The target is Small ubiquitin-related modifier: MSDQEAKPSTEDLGDKKEGEYIKLKVIGQDSSEIHFKVKMTTHLKKLKESYCQRQGVLMNSLRFLFEGQRIADNHTPKELGMEEEDVIEVYQEQTGGHSMI

The starting minibinder is: GIIRIDLGRYIVELQPRPYPDGPPVLIITIIDKESGRITIELIEDKDEVIIYRDRDRAIEFLRNQ

The predicted pose of the binder on its target:
């Protein structure tokens, strides 16, 4: 009876008022994969915060890399040349080596 | 708060989030219970965020998509 349901989707919000949305794949160290749909102009701080909130960790506990480069809070997908299906890798932030005597 | 809607195969969570430096964002999380896949969409249109603050309107919007 319930073998196939229509997938709920935000792709057709009935609204094209804003810029293009793209899908990015955020891959954690455990190989988990969370997909994000964001505007090309979205400040990626919002993606990083949403990911950290879902994982139950602090914003500064993770670093996010695109093509090996750290993603700053004010970066946007457009600015970094991101495209549909691009990958963001997530790593633990290394905090123990910053101590001063 | 978070609005959580169980559609059987999918769970949809809607969470408005304020930002001091800009318009509020609507966080839409879709969880596919069968595959375990999670998709998060960040909606930055102020008018759409207002719509999702009303649970009944948010459900109607999702059903019409």
């Amino acid at each position: 009876m319930s073998d196939q349901e229509a997938k709920p989707s935000t792709e057709d919000l009935g609204d094209k008022k804003e810029g293009e949305y793209i899908k990015l794949k955020v891959i954690g160290q455990d190989s988990s994969e969370i997909h994000f749909k964001v505007k090309m102009t979205t400040h990626l701080k919002k993606l990083k915060e949403s990911y950290c909130q879902r994982q139950g960790v602090l914003m500064n506990s993770l670093r996010f890399l695109f093509e090996g480069q750290r993603i700053a809070d004010n970066h946007t997908p457009k600015e970094l040349g991101m495209e549909e299906e691009d990958v963001i890798e997530v790593y633990q932030e290394q905090t123990g080596g910053h101590s001063m005597i | 708060g978070i609005i959580r809607i169980d559609l059987g195969r999918y769970i949809v969570e809607l969470q408005p989030r304020p930002y001091p430096d800009g318009p509020p964002v609507l966080i839409i999380t879709i969880i596919d219970k069968e595959s375990g896949r999670i998709t998060i969409e960040l909606i930055e249109d102020k008018d759409e965020v207002i719509i999702y603050r009303d649970r009944d309107r948010a459900i109607e919007f999702l059903r019409n998509q």

Every structure here is computed, and every effect on binding is a prediction rather than a measurement.

## Step 1: R17Y+I30Q

We begin with the binder's R17, which hydrogen-bonds to target Q53, and I30, which rests on target P8. Predicted binding after R17Y+I30Q is on par with that of the start, which remains our reference, the best design so far. Y17 takes over target K46 and E49 from binder Y19 in a shifted pose, while Q30 loses P8, so gains and losses may cancel.

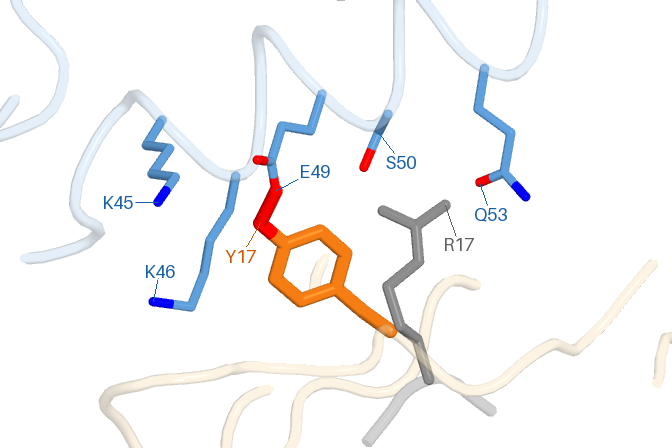
R17Y near target K46, E49 and Q53, with the old side chain gray, the new one orange and target residues blue. Throughout, dashed lines are the polar contacts of just the one model drawn; some don't hold up in repeat predictions, and the text doesn't count them.

## Step 2: P16I+T39S

Binder P16 has no lasting target contact, and T39 lies against target H35. The binder with P16I+T39S is predicted to outbind the reference, so both mutations carry forward. I16 makes no steady contact either, and S39 only grazes target K7 and H35, but binder R17 gains a hydrogen bond to target S50. Removing a proline may let their shared strand settle better, though neither mutation is tested alone.

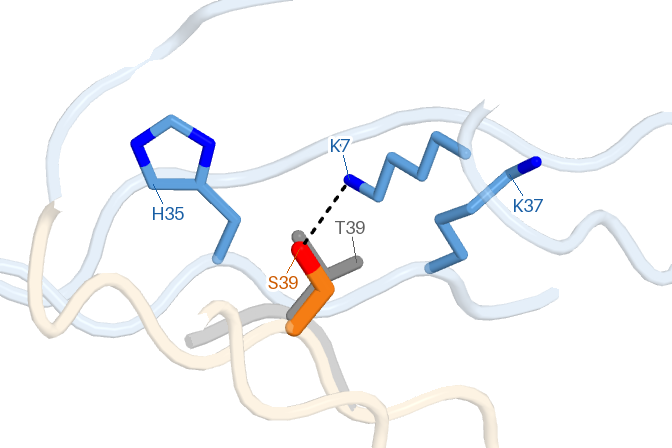
T39S beside target K7, H35 and K37.

## Step 3: V25E+R37H+E48I

Binder V25 leans on target K46 and R37 on target H35, while E48 brushes target L13 and G14. For this mutant, modelled binding is greatly diminished. No reliable placement emerges, so contacts cannot tell us which mutation is responsible.

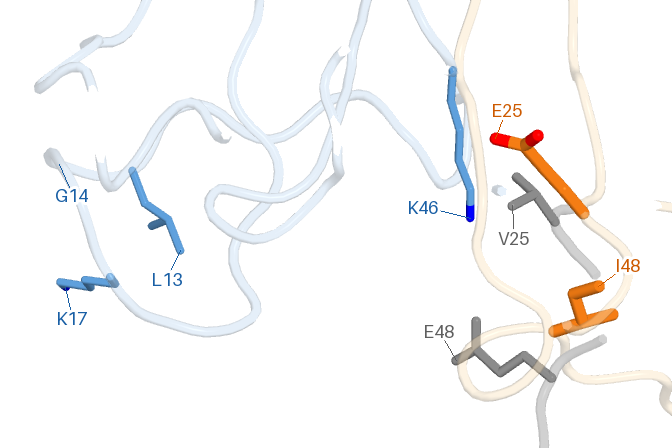
E48I and V25E with target L13, G14, K17 and K46.

## Step 4: R9K+R57Y

In a binder loop, R9 touches target E5; in the helix, R57 has no steady partner. Adding R9K+R57Y is expected to make binding weaker. Neither new residue holds the target, and the binder shifts, pulling V12 and I30 off target P8. That lost nonpolar contact may be the cost.

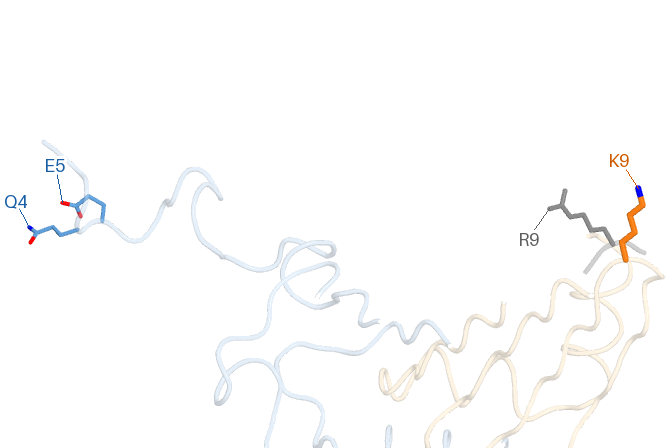
R9K near target Q4 and E5.

## Step 5: R9E+L42M+I43L

Binder L42 pairs its backbone with target K37 and nestles against V38, K46 and L47. Binder I43 and R9 meet target L13 and E5, respectively. Under R9E+L42M+I43L, computed binding is worse. M42 keeps leucine's contacts, but the pose moves, L43 switches to target Y21, and E9 loses target E5, perhaps through charge repulsion.

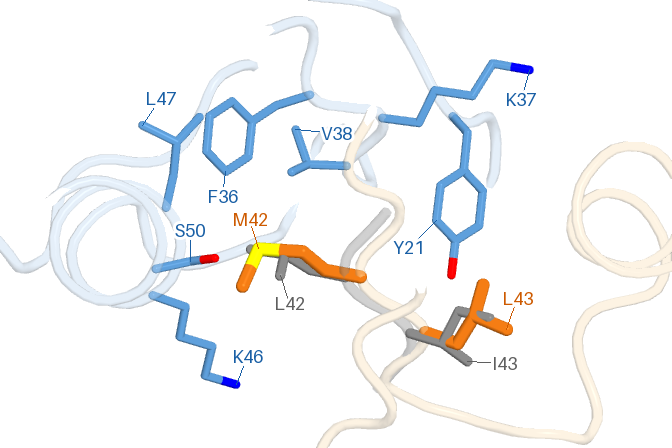
L42M and I43L among target Y21, K37, V38, K46 and L47.

## Step 6: I40L+L42D

Binder I40 sits on target I34 and F36 and makes backbone hydrogen bonds with H35 and K37; binder L42 continues that strand pairing. The I40L+L42D variant's predicted affinity decreases sharply. It finds no dependable pose, plausibly because aspartate puts a charge where leucine covered nonpolar surface, although I40L may also contribute.

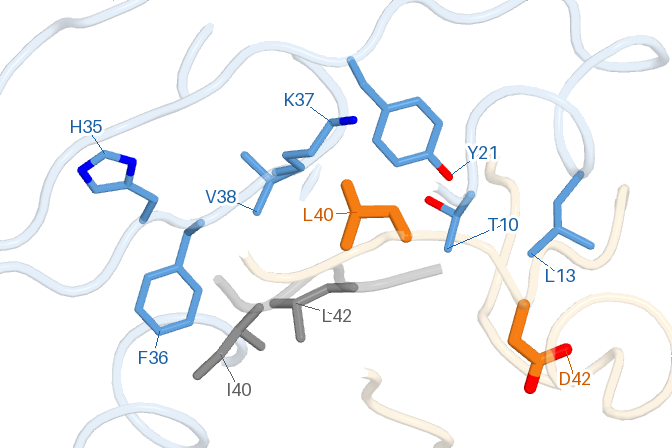
I40L and L42D laid onto the reference pose, near target H35, F36, K37 and V38.

## Step 7: I40L+E44N

Here the same change over target I34 and F36 accompanies one at binder E44, which hydrogen-bonds to target T42 and forms a salt bridge with K46. Modelled binding after I40L+E44N is far worse than that of the reference. The placement is uncertain. Asparagine cannot keep a salt bridge, and leucine may suit the strand less well than beta-branched isoleucine.

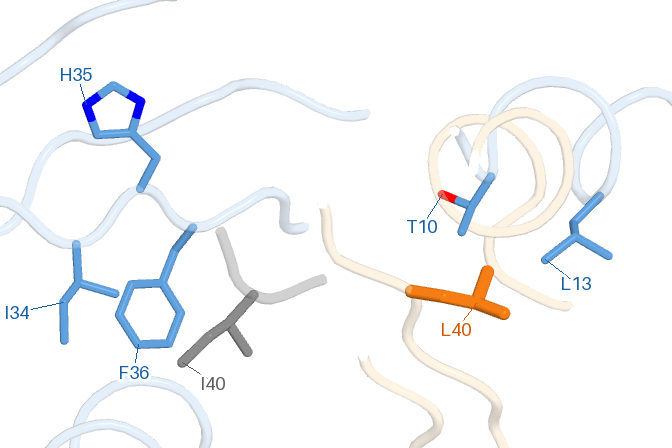
I40L overlaid on the reference pose, beside target I34, H35 and F36.

## Step 8: R9Y+S39T+Q65K

Binder R9 contacts target E5, S39 skims target K7 and H35, and Q65 just reaches target D12. The binder with R9Y+S39T+Q65K roughly matches the reference in predicted binding, so the reference stays. T39 settles against target H35 and K37, but Y9 and K65 find no partners, and a shift reduces contact with target P8. Serine at position 39 thus seems dispensable.

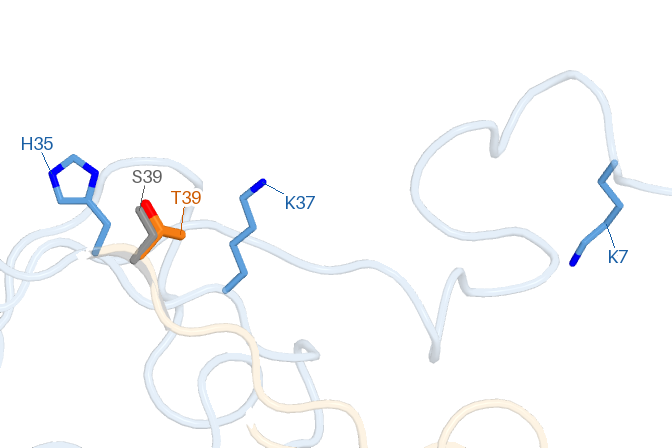
S39T with target K7, H35 and K37.

## Step 9: I38S+E41L+Y52E

Binder I38 lies against target I34 and R54, with its backbone paired to H35. Binder E41 hydrogen-bonds to target T10 and touches K37, and binder Y52 rests on target L13. For this mutant, predicted binding is enhanced, and it becomes the reference.

S38 keeps the backbone pairing and hydrogen-bonds to target R54. L41 spreads across target T10, L13, D15, Y21 and K37. E52 lets go of L13, which binder I28 and I30 now cover. Leucine probably suits this partly nonpolar patch better than glutamate does, but the credit belongs to the mutations as a group.

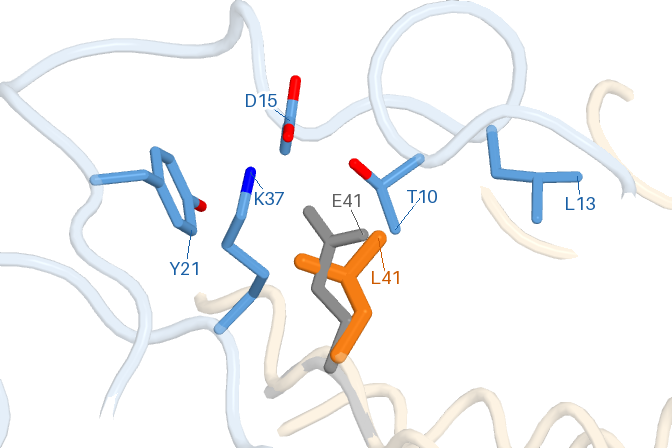
E41L among target T10, L13, D15, Y21 and K37.

## Step 10: R9K+A58Y

Binder R9 now forms a salt bridge with target E5, and A58, on the helix, hardly reaches target L13. Adding R9K+A58Y is expected to make binding tighter, and we carry both forward. K9 only brushes target Q4 and E5, whereas Y58 lies across T10 and L13 and hydrogen-bonds to the backbone of target S9. Tyrosine's ring and hydroxyl offer the likelier explanation, though that mutation is not isolated.

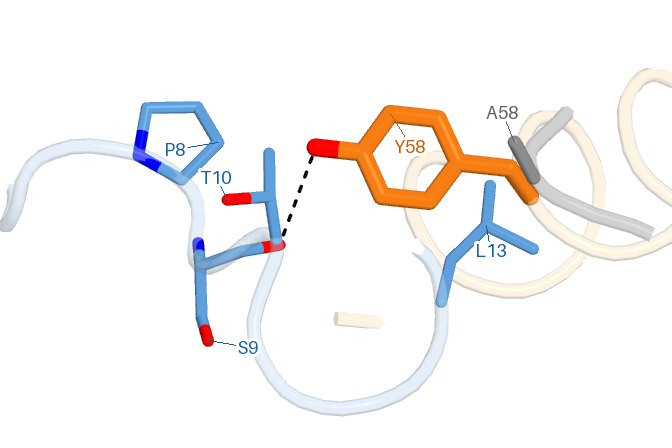
A58Y beside target P8, S9, T10 and L13.

## Step 11: S39H+Y58L

Binder S39 hydrogen-bonds to target K7 and touches H35, while Y58 holds target S9, T10 and L13. Under S39H+Y58L, computed binding is worse. H39 keeps only H35, and L58 makes no lasting contact, presumably because it lacks tyrosine's reach and hydroxyl.

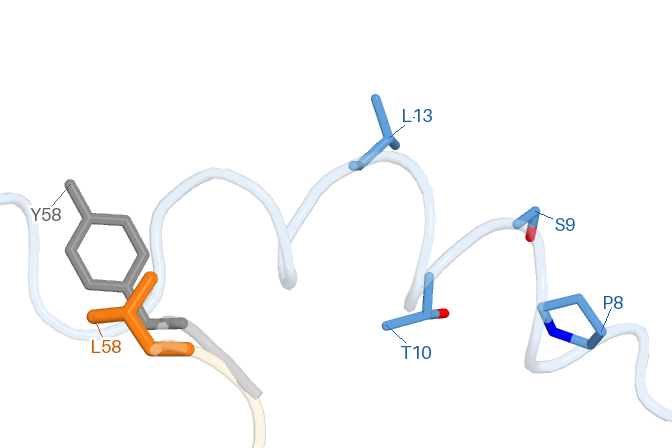
Y58L near target P8, S9, T10 and L13.

## Step 12: R17K+F61Y

Binder R17 has a salt bridge to target E49 and hydrogen bonds to S50 and Q53; F61 grazes target S9 and D12. The R17K+F61Y variant's predicted affinity is about maintained, leaving the reference unchanged. K17 keeps only the salt bridge, and Y61 remains peripheral. This suggests that arginine's extra hydrogen bonds add little.

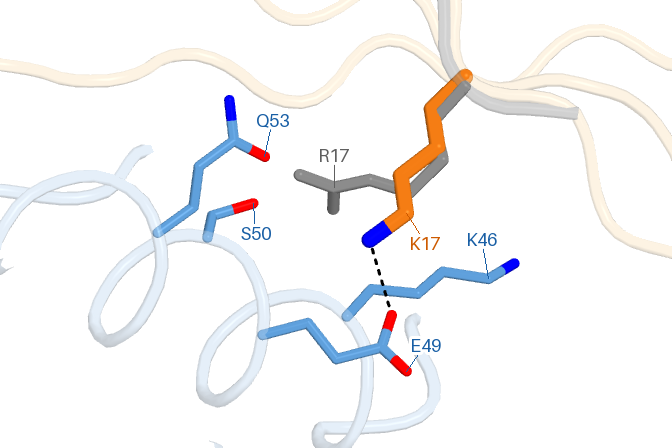
R17K with target E49, S50 and Q53.

## Step 13: R17G+I28R

Now binder R17, the partner of target E49, S50 and Q53, changes along with I28, which covers target L13. Modelled binding after R17G+I28R is far worse than that of the reference. G17 loses those contacts, and R28 hydrogen-bonds to the backbone of target T10 in a shifted pose, with binder L7 and Y10 losing contacts along target A6 to P8. Glycine may loosen the strand, and arginine may fit poorly beside L13.

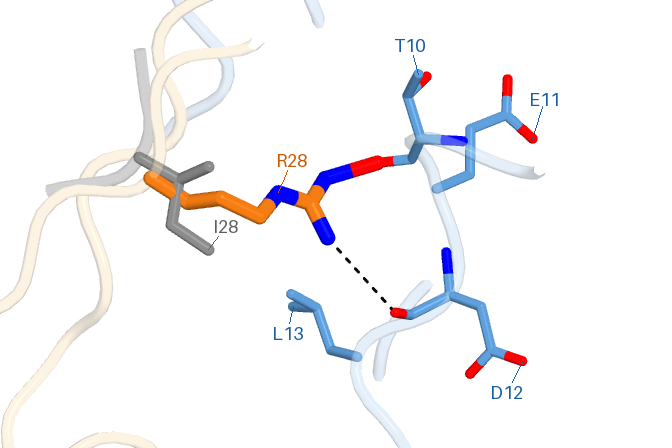
I28R near target T10, E11, D12 and L13.

## Step 14: Q15E+D54R

Binder Q15 hydrogen-bonds to target Q53, and D54 lightly touches target L13. The binder with Q15E+D54R is predicted to underperform the reference by a wide margin. Both mutations alter charge, but without a trustworthy pose the cause stays open.

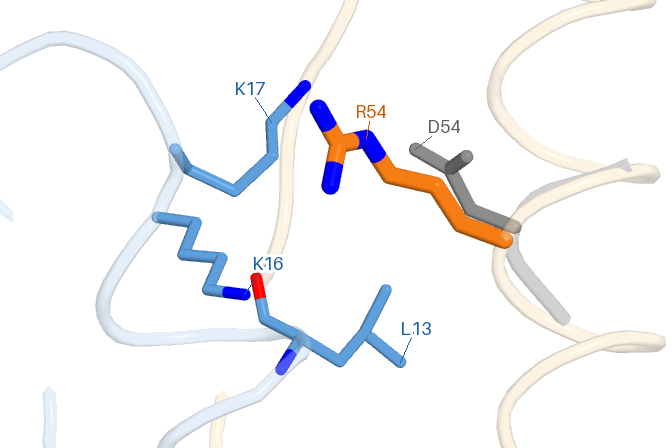
D54R laid onto the reference pose, near target L13, K16 and K17.

## Step 15: I30T+I40V+L42W

Binder I30 meets target K7 and P8, I40 meets target I34 and F36, and L42 meets target V38 and K46. For this mutant, computed binding is severely diminished. No convincing complex forms. Threonine and valine offer less nonpolar surface, and bulky tryptophan may crowd the paired strands.

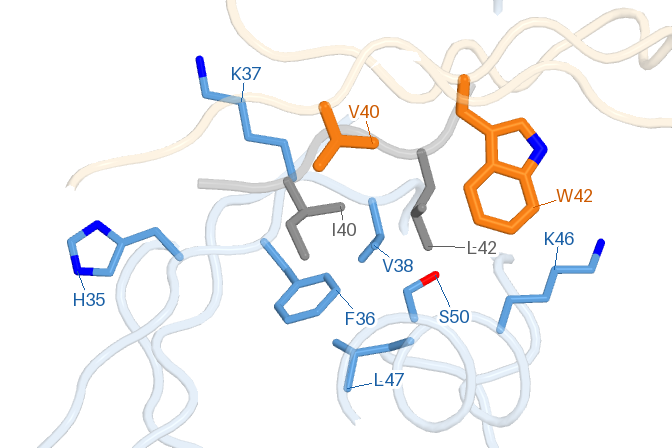
L42W and I40V overlaid on the reference pose, with target F36, V38, K46 and L47.

## Step 16: I30T+Y58S

Both binder residues hold the target's N-terminal stretch, I30 at K7 and P8, and Y58 at S9, T10 and L13. Adding I30T+Y58S is expected to make binding much weaker. Neither replacement keeps a steady contact, and the binder shifts, gaining contacts at target H35 and R54 but losing others at A6 to P8. Small polar side chains seem unable to secure that stretch.

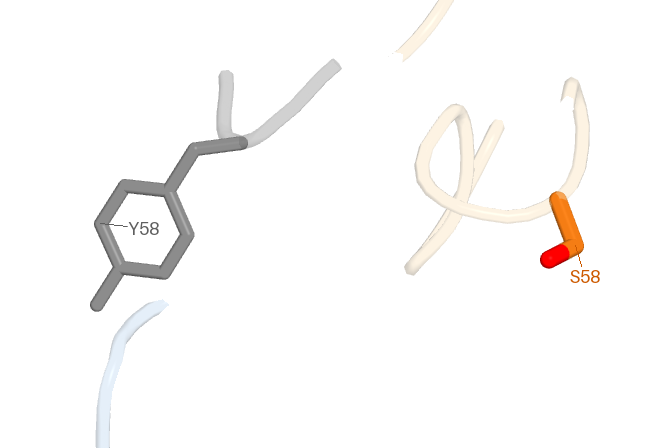
Y58S with the old binder laid onto the new pose, and no target residue close enough to draw.

## Step 17: K9N+Y19H

Binder K9 skims target Q4 and E5, while Y19 rests on target K46 and E49 and hydrogen-bonds to the latter. Under K9N+Y19H, predicted binding is far worse. H19 retains K46 and the hydrogen bond, N9 disengages, and contacts with target A6, P8 and L13 drop away elsewhere. These modest changes do not fully explain so large a fall.

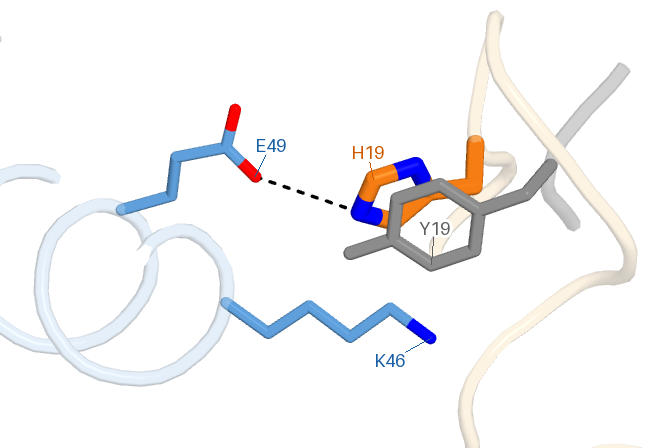
Y19H beside target K46 and E49.

## Step 18: I40L+E44Y+D45E

Binder I40 covers target I34 and F36, E44 engages target T42 and K46, and D45 has no steady partner. This variant's modelled affinity decreases steeply. Its position on the target is unresolved; as in step 7, the altered branching at 40 and the lost charge at 44 are both suspects.

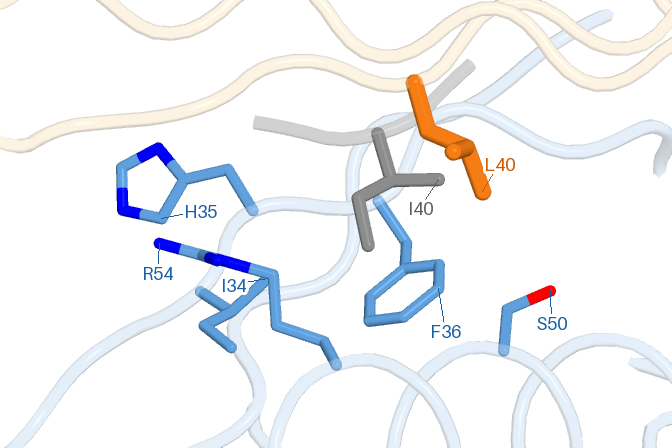
I40L laid onto the reference pose, among target I34, F36, S50 and R54.

## What the target wants

The best design overall comes from step 10, carries R9K+P16I+I38S+T39S+E41L+Y52E+A58Y, and is predicted to bind far better than the start, with a confidently modelled interface.

Its sequence is: GIIRIDLGKYIVELQIRPYPDGPPVLIITIIDKESGRSSILLIEDKDEVIIERDRDRYIEFLRNQ

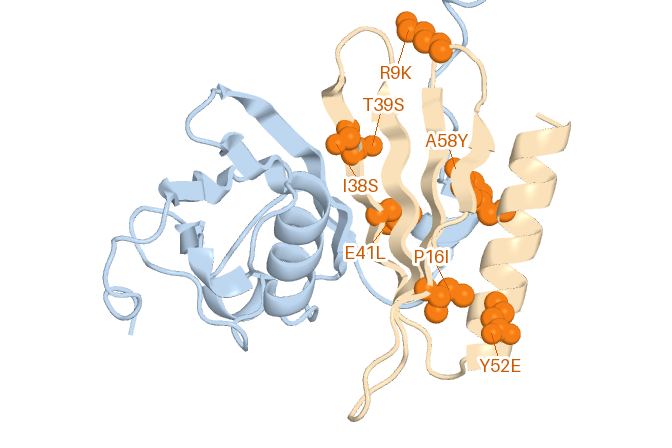
The whole final complex, with the target pale blue, the binder pale orange and side chains that differ from the start as orange spheres.

The predictions favor a binder strand, positions 38 to 42, whose backbone pairs with target H35 and K37. They favor isoleucine at 40 over target I34 and F36, leucine at 41 toward target Y21, and leucine at 42 against target V38 and K46, while serine is accommodated at 38 and 39.

Along the target's helix, they favor complementary partners: acidic E44 for target K46, a positive residue at 17 and tyrosine at 19 for target E49, and Q15 for target Q53. The target's N-terminal stretch appears to want nonpolar cover from binder L7, Y10, I28, I30 and I43, with tyrosine at 58 supplying both a ring and a hydrogen bond.

They disfavor variants that reshape binder positions 40 and 42, put charge at 25, 28 or 42, remove the acid at 44, or shrink 58. Because the mutations always come in groups, each of these preferences remains an inference.